The binder lies across a mixed surface of its target: a greasy strand edge, a neighbouring helix that carries lysines, and loops offering backbone groups for hydrogen bonding. The target is a uroporphyrinogen decarboxylase domain-containing protein from a flowering plant, possibly one domain of it. Enzymes of this family act in the pathway that makes heme and chlorophyll.

Target sequence: PWEAFRTDRVIIFSDILTPLPAAFGVPFDIEEVRGPVIQSPIRDEDALKELHPIDLEKLNSVGESLKILRNEVGDKAAVLGFVGAPWTIATYIVKGGTTRTYTTIKSMYHTSPYVLETLLSHITEAITDYVIYQVKYGAHCIQIFDSWGGELPPHMREHWSKPYIKQVSLQSVFYNLSVYD

Starting binder sequence: DFHPETLPVFDSDGRQVLELRSEDLRRIAAAPRPIEIRGFRATIRRPGDLYFVNLEDRDGNLTIVAFPVRPQ

Folding the sequences together gives this model.
Amino acid sequence: PWEAFRTDRVIIFSDILTPLPAAFGVPFDIEEVRGPVIQSPIRDEDALKELHPIDLEKLNSVGESLKILRNEVGDKAAVLGFVGAPWTIATYIVKGGTTRTYTTIKSMYHTSPYVLETLLSHITEAITDYVIYQVKYGAHCIQIFDSWGGELPPHMREHWSKPYIKQVSLQSVFYNLSVYD
Amino acid sequence: DFHPETLPVFDSDGRQVLELRSEDLRRIAAAPRPIEIRGFRATIRRPGDLYFVNLEDRDGNLTIVAFPVRPQ
């Protein structure tokens, strides 16, 4: 999780991994020591059936936090939002609470590419909606992380990461910020 | 409307790794190919009402900064 930095900007502390999957059918439990843990990872075609379109009402706490921060800062500071990139979130959903490293997801792109592609496409649509949601509720800027990109060879990044990141930007074309001035 | 002179960029550990200035954004937007900004390979896209700045470090980690376009 992110720590808040304080210069002349306000940074909303948000979990970049767990709120979004919970909003589309991948819930988490809170464990006393480990915090949020996904107990039912998506690793096969049957698990894909748990996915549903993003339910923005499940993100109300994020939206309310953004609205409060935006009202508190007015024109004096920026509010920043955060989210993981599609590959980053997919690794978390596939890992759940037990996998030490990237072993499970690396196995999947050899053995179950259809499952992984379907999951990434679903996440990509959800990230796009979540970026727009955060901007509508007060964020001036959204930062999207793909820190796991270095764990993939270049040709695998061209297949499993970059196309989905690009799709986020393409799907955002219908956003109209002038409504919120 | 708030218009910051700079945009801080963070890594996944929450550490600030770059500070983008308006001049940086203009340089990136004017370039026909990716350019280097203080150790990052940078490009920009504007498909609609948002800019998306892609920043790739030497290890291949990608950070994307999305922010609104100001209407003219």

In the starting model, binder Leu62, Ile64 and Ala66 paired through their backbones with target Asp146, Ile144 and Ile142. Binder Phe10 filled a greasy patch formed by target Ile11, Leu80 and Phe82, while binder Phe52 lay against target Ser169 and Ser172 on the helix.

All structures and binding outcomes here are computed, not measured: a structure prediction model's scoring of the interface supplied each verdict.

## Step 1: Binder positions 2, 5, 9 and 48

The mutations were Phe2→Ile + Glu5→Lys + Val9→Ile + Gly48→Ala. Phe2, in a loop, touched target Ala77 and Ala78. Val9 and Gly48 only grazed target Gln143 and Val173, and Glu5 had no steady contact.

In this variant, recognition of the target was predicted to be far poorer than in the current lead, which stayed unchanged. The model could not place the variant reliably, so its new contacts are unknown. Ile offers less surface than Phe, which may have weakened the contact with the alanines, but the four mutations were not separated.

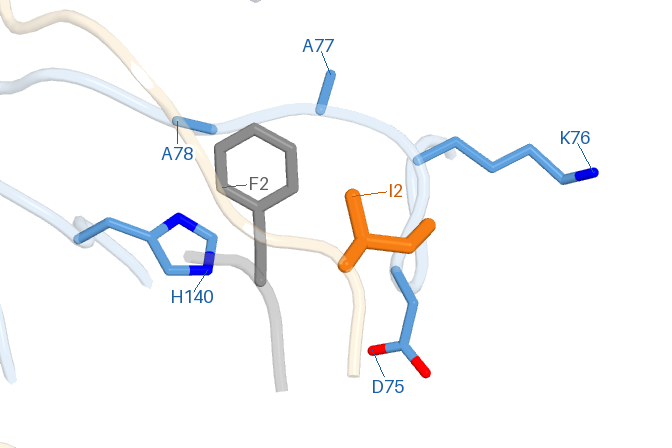
Phe2→Ile on the binder, with the old side chain gray, the new one orange, and target Asp75, Lys76, Ala77, Ala78 and His140 blue. In every panel, a dashed line is a polar contact in that particular model; the text follows the consensus of the predictions, so the two can differ.

## Step 2: Binder positions 1 and 54

Next came Asp1→Arg + Asn54→Glu. Asp1 sat in the N-terminal loop and Asn54 on a strand; neither had steady contact with the target.

The takeaway was that predicted binding improved, and both mutations were carried into the current lead. Arg1 still touched nothing steadily, while Glu54 came near target Lys166. Elsewhere, binder Phe52 reached target Val168 and binder Gln72 met target Val135. A negative charge near a lysine is a plausible help, though the pair was tested only together.

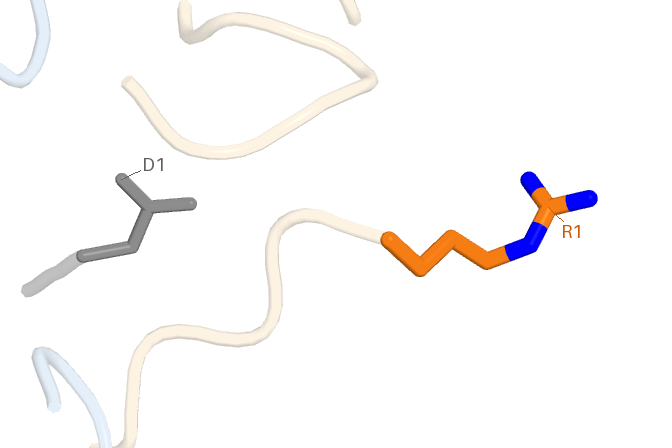
Asp1→Arg at the binder's N-terminus, with no target residue close enough to be drawn.

## Step 3: Binder positions 45, 48, 66 and 67

This step combined Arg45→Met + Gly48→His + Ala66→Phe + Phe67→Tyr. Arg45 lay near target Lys166, a like charge, and Gly48 skimmed target Ser172 and Val173. Ala66 paired through its backbone with target Ile142, and Phe67 touched target Cys141.

It seems that this set, placed in the current lead, was strongly unfavorable to predicted binding; the lead was kept. Phe66 retained the backbone pairing and gained contacts with target Val131, Ile142, Ile144, Ser169 and Val173. Tyr67 still met Cys141. However, the binder moved, and Phe52 lost Val168 and Ser172. The bulk of Phe66 may have forced that movement, although the other mutations could have contributed.

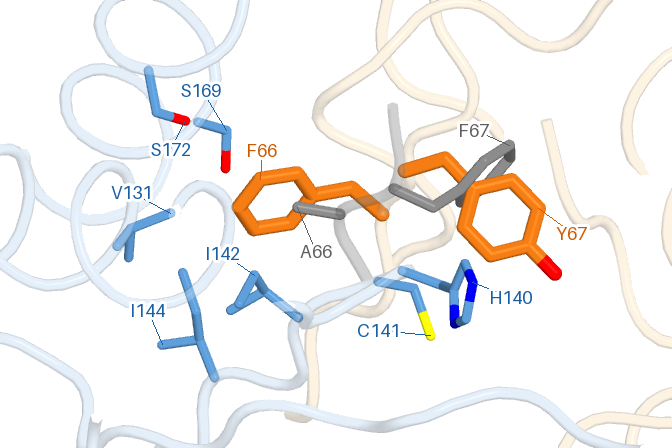
Ala66→Phe and Phe67→Tyr on the binder, beside target Val131, His140, Cys141, Ile142, Ile144, Ser169 and Ser172.

## Step 4: Binder positions 19, 47 and 64

The mutations were Glu19→Leu + Pro47→Ala + Ile64→Leu. Glu19 had no steady target contact, and Pro47 touched target Ser169. Ile64 paired through its backbone with target Ile144, while its side chain met Ile144 and Ile165.

When this binder was evaluated, it was predicted to bind more strongly than the current lead, so all three mutations were carried forward. Leu64 kept its earlier contacts and added target Val168. Ala47 now met Ser172, and the backbone of binder Gly60 hydrogen-bonded to target Lys162. The added greasy contact at position 64 may have helped, but no mutation was isolated.

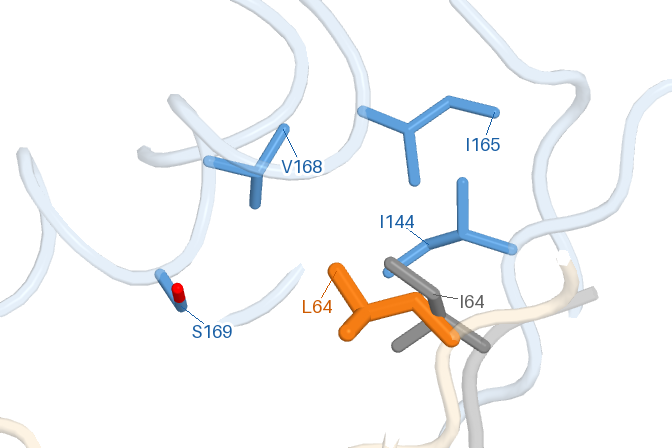
Ile64→Leu on the binder, near target Ile144, Ile165, Val168 and Ser169.

## Step 5: Binder positions 12, 16, 47 and 50

Here the set was Ser12→Lys + Gln16→Tyr + Ala47→Arg + Leu50→Gln. Ser12 touched target Ser147, Ala47 touched target Ser172, and Leu50 lay against target Val135. Gln16 had no steady contact.

With these mutations, the complex was expected to be far less stable, and the current lead stood. No trustworthy arrangement emerged from which to read new contacts. One likely factor is polarity: Gln is a poorer partner than Leu for the greasy Val135. The share of each mutation remains unknown.

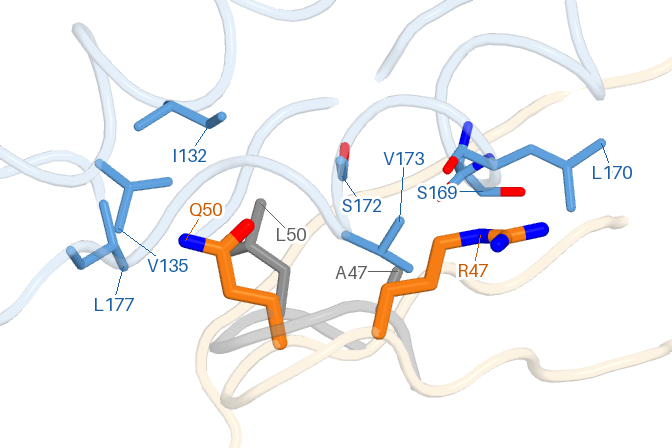
Leu50→Gln and Ala47→Arg on the binder, facing target Ile132, Val135, Ser169, Leu170, Ser172, Val173 and Leu177.

## Step 6: Binder positions 7, 10 and 66

Three strand residues changed: Leu7→Tyr + Phe10→Ser + Ala66→Lys. Leu7 touched target Cys141. Phe10 filled the patch of target Ile11, Leu80 and Phe82, and its backbone hydrogen-bonded to Gln143. Ala66 paired through its backbone with target Ile142.

Seemingly, the variant's predicted affinity was much lower than that of the current lead, which was retained. Its modelled placement was too uncertain to interpret. Small, polar Ser could not supply Phe's greasy surface, a probable part of the loss, though the other two mutations also came at contacting positions.

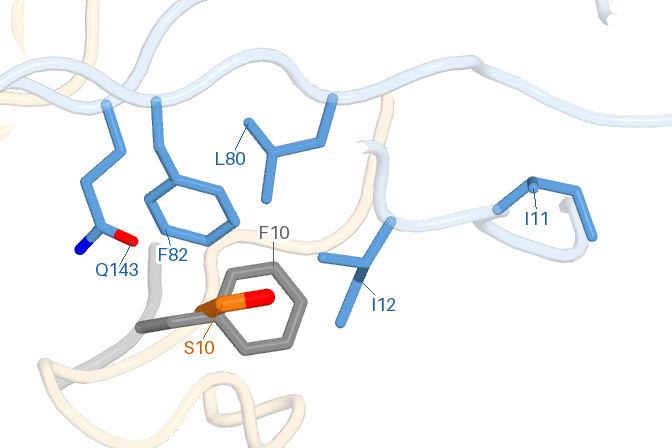
Phe10→Ser on the binder, at target Ile11, Ile12, Leu80, Phe82 and Gln143.

## Step 7: Binder positions 47, 54, 62 and 67

The mutations were Ala47→Leu + Glu54→Asp + Leu62→Val + Phe67→Val. Ala47 touched target Ser172, and Glu54 formed a salt bridge with target Lys166. Leu62 lay along target Lys162, Ile165 and Lys166, and Phe67 met target Cys141.

In this variant, predicted recognition was far poorer, so the current lead did not change. Leu47 reached target Ser169 and Val173, but Asp54 lost the salt bridge and Val62 kept only Ile165. Val67 just grazed His140 and Cys141. Shorter side chains at 54, 62 and 67 probably reached less of the target; their separate costs are unresolved.

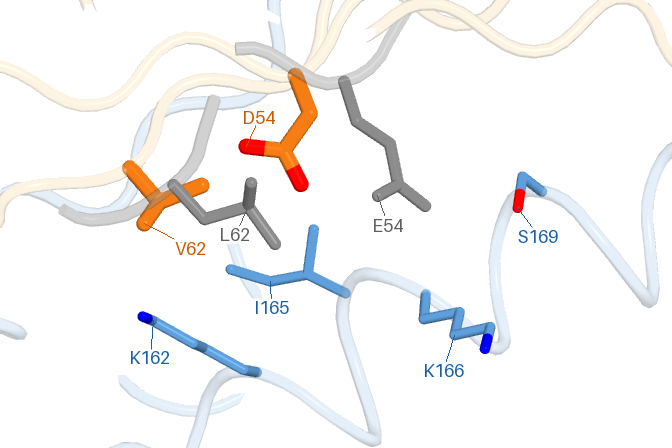
Leu62→Val and Glu54→Asp on the binder, near target Lys162, Ile165, Lys166 and Ser169.

## Step 8: Binder positions 52 and 64

This step joined Phe52→Ser + Leu64→Thr. Phe52 lay against target Ser169 and Ser172. Leu64 paired through its backbone with target Ile144, and its side chain covered Ile144, Ile165 and Val168.

The takeaway was a large predicted deterioration in binding, and the current lead remained in place. The model gave no dependable arrangement for the variant. Both replacements were smaller and more polar, so lost greasy contact is a reasonable explanation, without showing which position mattered more.

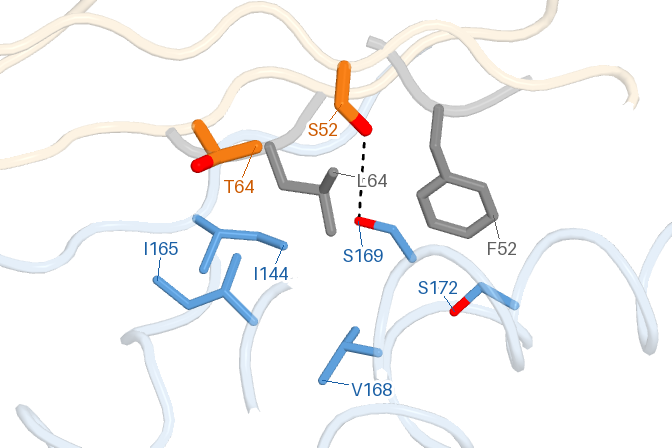
Leu64→Thr and Phe52→Ser on the binder, opposite target Ile144, Ile165, Val168, Ser169 and Ser172.

## Step 9: Binder positions 49 and 72

The pair was Asp49→Lys + Gln72→Tyr, both in loops. Asp49 touched target Asn176 and Leu177, and its side chain hydrogen-bonded to the backbone of Leu177. The Gln72 side chain did likewise with the backbone of target Val135.

It seems that the pair was unfavorable to predicted binding, and the current lead was kept. Lys49 retained Leu177 and formed a salt bridge with target Asp181, but Tyr72 had no steady contact. Gly60's hydrogen bond to Lys162 also disappeared. The new charge pair may not have repaid the lost hydrogen bonds.

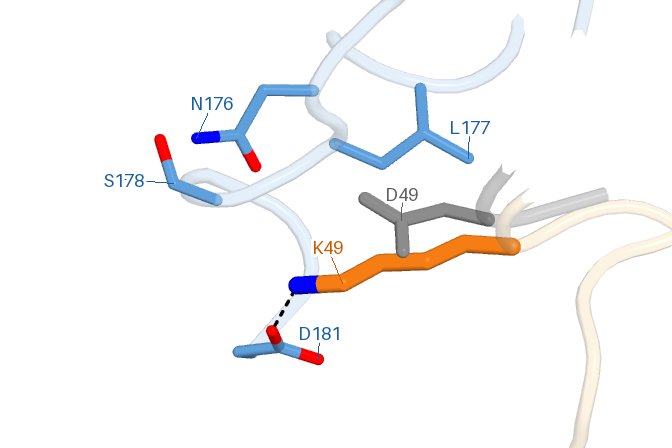
Asp49→Lys on the binder, near target Asn176, Leu177, Ser178 and Asp181.

## Step 10: Binder positions 5, 58 and 72

The mutations were Glu5→Lys + Arg58→Pro + Gln72→Asn. Glu5 and Arg58 had no steady contact, while the Gln72 side chain hydrogen-bonded to the backbone of target Val135.

On evaluation, this binder was predicted to bind about as strongly as the current lead, and it was not carried forward. Lys5 and Pro58 remained without steady contacts. The Asn72 backbone hydrogen-bonded to target Arg70, and its side chain to the backbone of Ala139, replacing the link to Val135. Such an exchange of polar contacts could plausibly balance out.

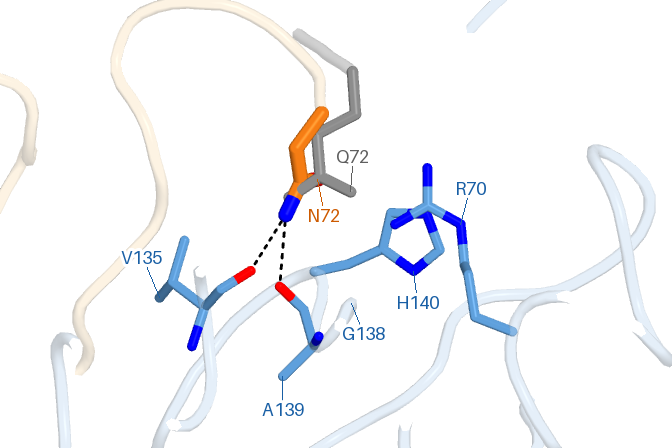
Gln72→Asn on the binder, among target Arg70, Val135, Gly138, Ala139 and His140.

## Step 11: Binder positions 52 and 62

Next were Phe52→Val + Leu62→Arg. Phe52 met target Ser169 and Ser172, while Leu62 rested against target Lys162, Ile165 and Lys166.

With both mutations, the complex was expected to be far less stable, leaving the current lead unchanged. New contacts could not be read with confidence. Arg62 placed a positive charge where two target lysines lay nearby, so repulsion is a likely contributor, but the loss of Phe52 was tested at the same time.

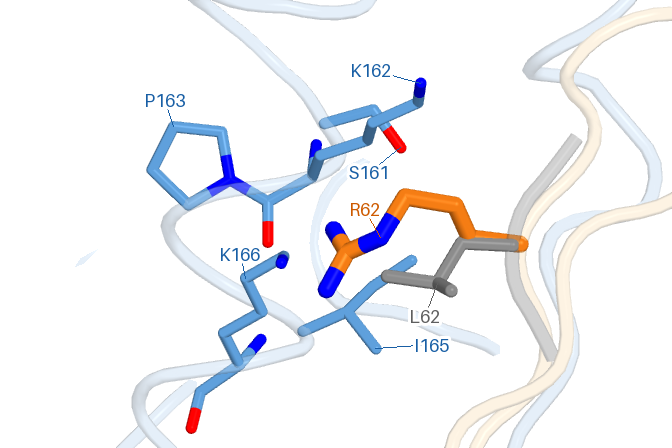
Leu62→Arg on the binder, near target Ser161, Lys162, Pro163, Ile165 and Lys166.

## Step 12: Binder positions 12 and 61

This step paired Ser12→Tyr + Asn61→Glu. Ser12 touched target Ser147, and the Asn61 side chain hydrogen-bonded to the backbone of target Gly150.

Seemingly, the variant's predicted affinity was much lower, so the current lead carried on. Its placement was unreliable, and no contacts show how the damage arose. Tyr is much larger than Ser and may have fitted poorly beside Ser147; the effect of Glu61 cannot be separated.

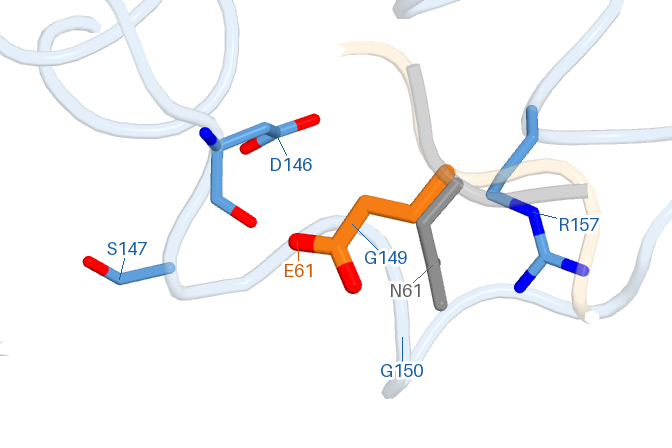
Asn61→Glu on the binder, around target Asp146, Ser147, Gly149, Gly150 and Arg157.

## Step 13: Binder positions 49 and 56

The mutations were Asp49→Tyr + Glu56→Asp. Asp49 touched target Asn176 and Leu177 and hydrogen-bonded through its side chain to Leu177's backbone. Glu56 formed a salt bridge with target Lys162 but also lay near the like charge of Glu158.

In this variant, predicted recognition was poorer than in the current lead, which was retained. Tyr49 spread over target Tyr175, Asn176, Leu177 and Tyr180 but lost the hydrogen bond. Asp56 kept its salt bridge, while Asn61 lost its link to Gly150. The extra aromatic contact perhaps did not offset the lost polar ones.

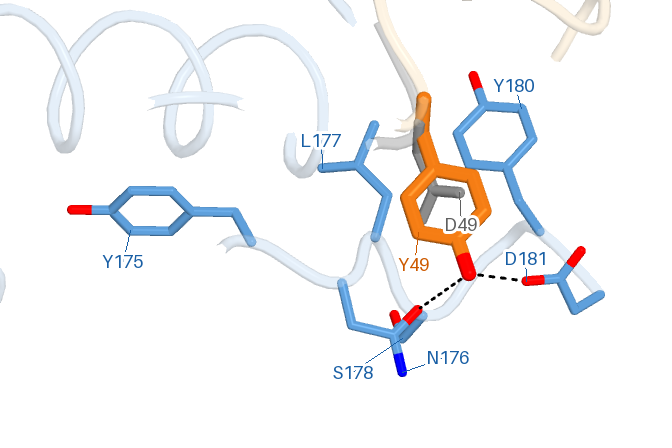
Asp49→Tyr on the binder, beside target Tyr175, Asn176, Leu177, Ser178, Tyr180 and Asp181.

## Step 14: Binder positions 52 and 64

Here Phe52→Tyr + Leu64→Phe were combined. Phe52 met target Ser169 and Ser172; Leu64 covered target Ile144, Ile165 and Val168 while pairing through its backbone with Ile144.

The takeaway was a large predicted loss of binding, and the current lead stayed. Tyr52 kept Ser169 and hydrogen-bonded to Ser172, and Phe64 preserved all of Leu64's contacts. Yet the binder shifted, and Asp49 lost its contacts with Asn176 and Leu177. Phe64's extra bulk may have driven the shift; the local contacts alone do not explain so large a loss.

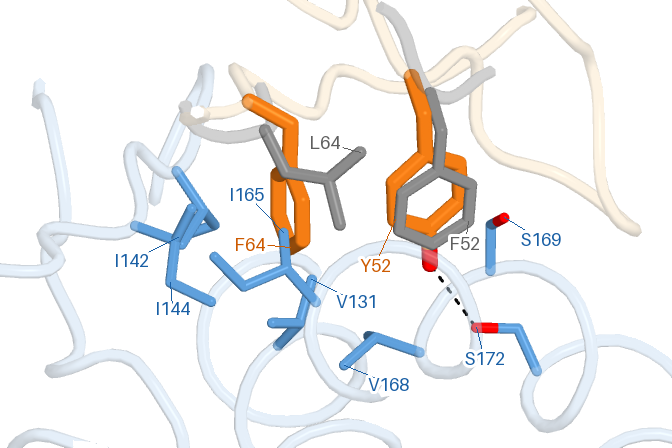
Leu64→Phe and Phe52→Tyr on the binder, near target Val131, Ile142, Ile144, Ile165, Val168, Ser169 and Ser172.

## Step 15: Binder positions 1, 4, 58 and 72

The set was Arg1→Asp + Pro4→Ile + Arg58→Pro + Gln72→Asn. Only Gln72 had a steady contact, a side-chain hydrogen bond to the backbone of target Val135.

It seems that the set was favorable to predicted binding, and all four mutations entered the current lead. Asn72's backbone hydrogen-bonded to target Arg70, and its side chain to the backbones of Val135 and Ala139. Binder Thr63 gained hydrogen bonds to Gln143 and the backbone of Ile144. This fuller polar network may have helped, but step 10 had shown no clear gain with Pro58 and Asn72 present, so the credit remains shared.

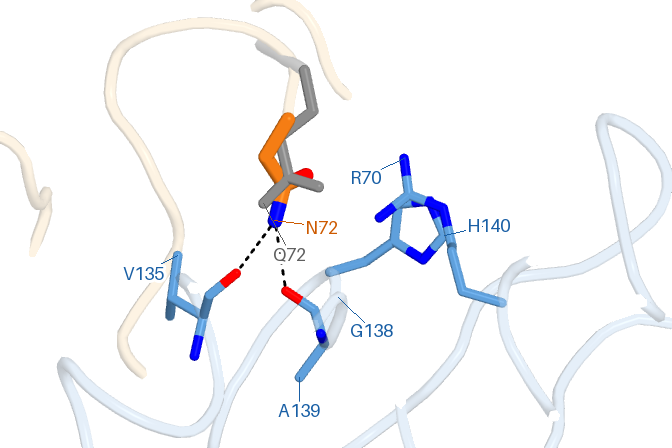
Gln72→Asn on the binder, with target Arg70, Val135, Gly138, Ala139 and His140.

## Step 16: Binder positions 12, 67 and 68

Three mutations followed: Ser12→Asp + Phe67→Leu + Pro68→Leu. Ser12 touched target Ser147, Phe67 met target Cys141, and Pro68 lay against target Val135.

On evaluation, this binder was predicted to bind far more weakly than the current lead, which was kept. Asp12 gained a hydrogen bond to Ser147, and Leu68 reached His140, pairing with it through the backbone. Leu67, however, only skimmed His140 and Cys141, while Thr63 lost both hydrogen bonds. Losing Phe67's aromatic surface may have mattered, but the three changes cannot be disentangled.

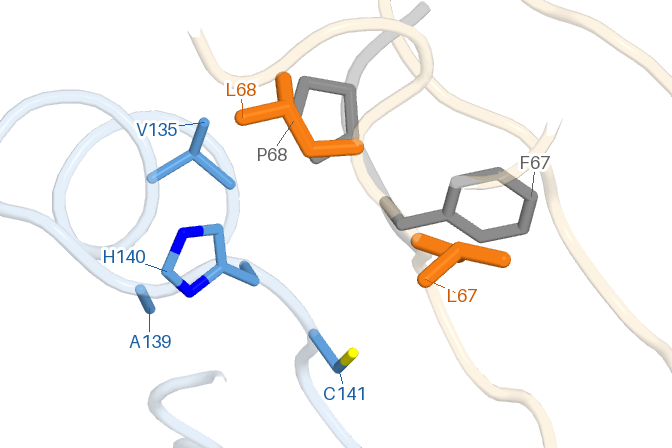
Pro68→Leu and Phe67→Leu on the binder, close to target Val135, Ala139, His140 and Cys141.

## Step 17: Binder positions 7, 52 and 72

The mutations were Leu7→Val + Phe52→Val + Asn72→Gln. Leu7 touched target Cys141, and Phe52 met target Ser169 and Ser172. Asn72 held the hydrogen bonds to Arg70, Val135 and Ala139 described in step 15.

With these mutations, the complex was expected to be less stable, so the current lead stood. Val7 lost steady contact, Val52 kept only Ser169, and Gln72 kept only the bond to Val135's backbone. Smaller greasy side chains at 7 and 52 probably covered less surface, alongside the reduced hydrogen bonding at 72.

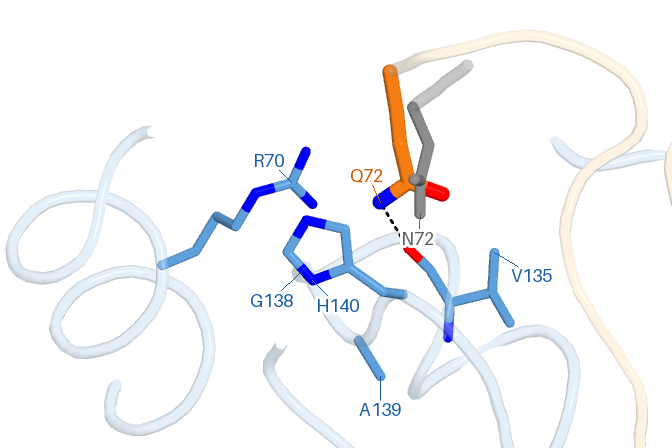
Asn72→Gln on the binder, next to target Arg70, Val135, Gly138, Ala139 and His140.

## Step 18: Binder positions 7, 47, 52 and 72

The previous trio returned with one addition: Leu7→Val + Ala47→Glu + Phe52→Val + Asn72→Gln. In the current lead, Ala47 touched target Ser172 and Val173; the other three residues had the contacts given in step 17.

Seemingly, the variant's predicted affinity was much lower than that of the current lead, which was retained. The binder shifted, Glu47 only grazed target Ser169 and Leu170, and Val52 lost steady contact. Since Ala47→Glu was the sole difference from step 17, whose predicted loss was smaller, it probably added harm. A charged side chain suits greasy Val173 less well than Ala.

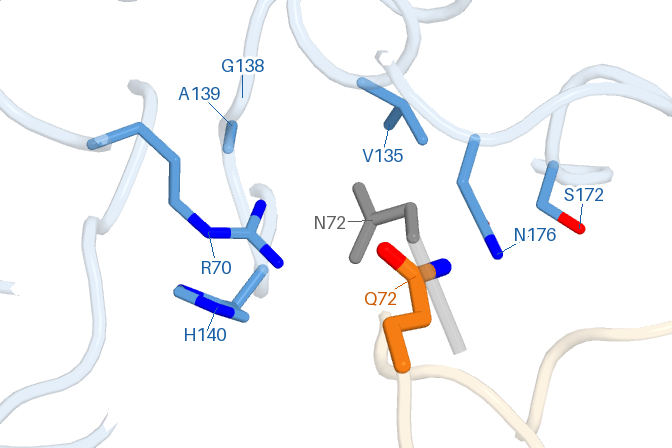
Asn72→Gln on the binder, with target Arg70, Val135, Gly138, Ala139, His140, Ser172 and Asn176.

## What this target wants from a binder

The overall best was the lead formed in step 15. Its predicted binding was far better than the starting design's, and its modelled interface was confident.

Final binder sequence: DFHIETLPVFDSDGRQVLLLRSEDLRRIAAAPRPIEIRGFRATIRRAGDLYFVELEDPDGNLTLVAFPVRPN

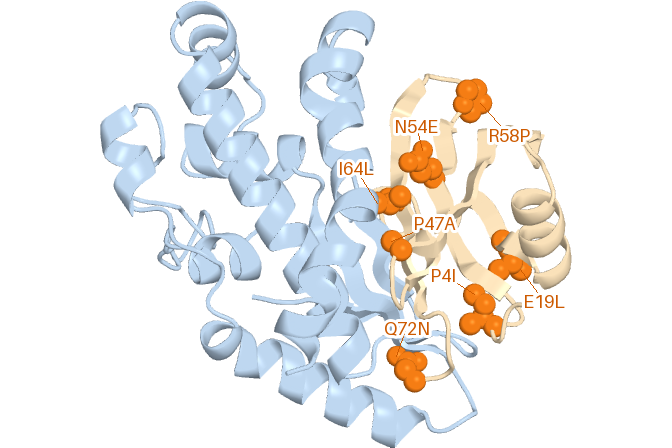
The whole final complex, with the target pale blue, the binder pale orange, and side chains that differ from the start shown as orange spheres.

The predictions favor a greasy core: Phe10 against target Leu80, Phe82 and Phe145, Leu62 and Leu64 along the strand and helix, and Phe52 by Ser169 and Ser172. Ser, Val and Tyr at 52 all accompanied losses, as did Thr and Phe at 64, though always in combinations. Leu7, Leu50 and Phe67 are also best kept on present evidence.

Around the target's lysines, the predictions favor acids long enough to reach: Glu54 with Lys166 and Glu56 with Lys162. Arg at 62 looks risky. Small residues appear preferable at 47 and 66, where bulky or charged replacements accompanied large losses. Ser12 is a cautious choice, since Lys, Tyr and Asp there all appeared in much weaker variants.

At the edges, Asn72 offers useful hydrogen bonds, and Asp49 fared better than Lys or Tyr in the combinations tried. The broader lesson is to preserve the backbone pairing and the binder's placement: new contacts did not guarantee better predicted binding when others were lost.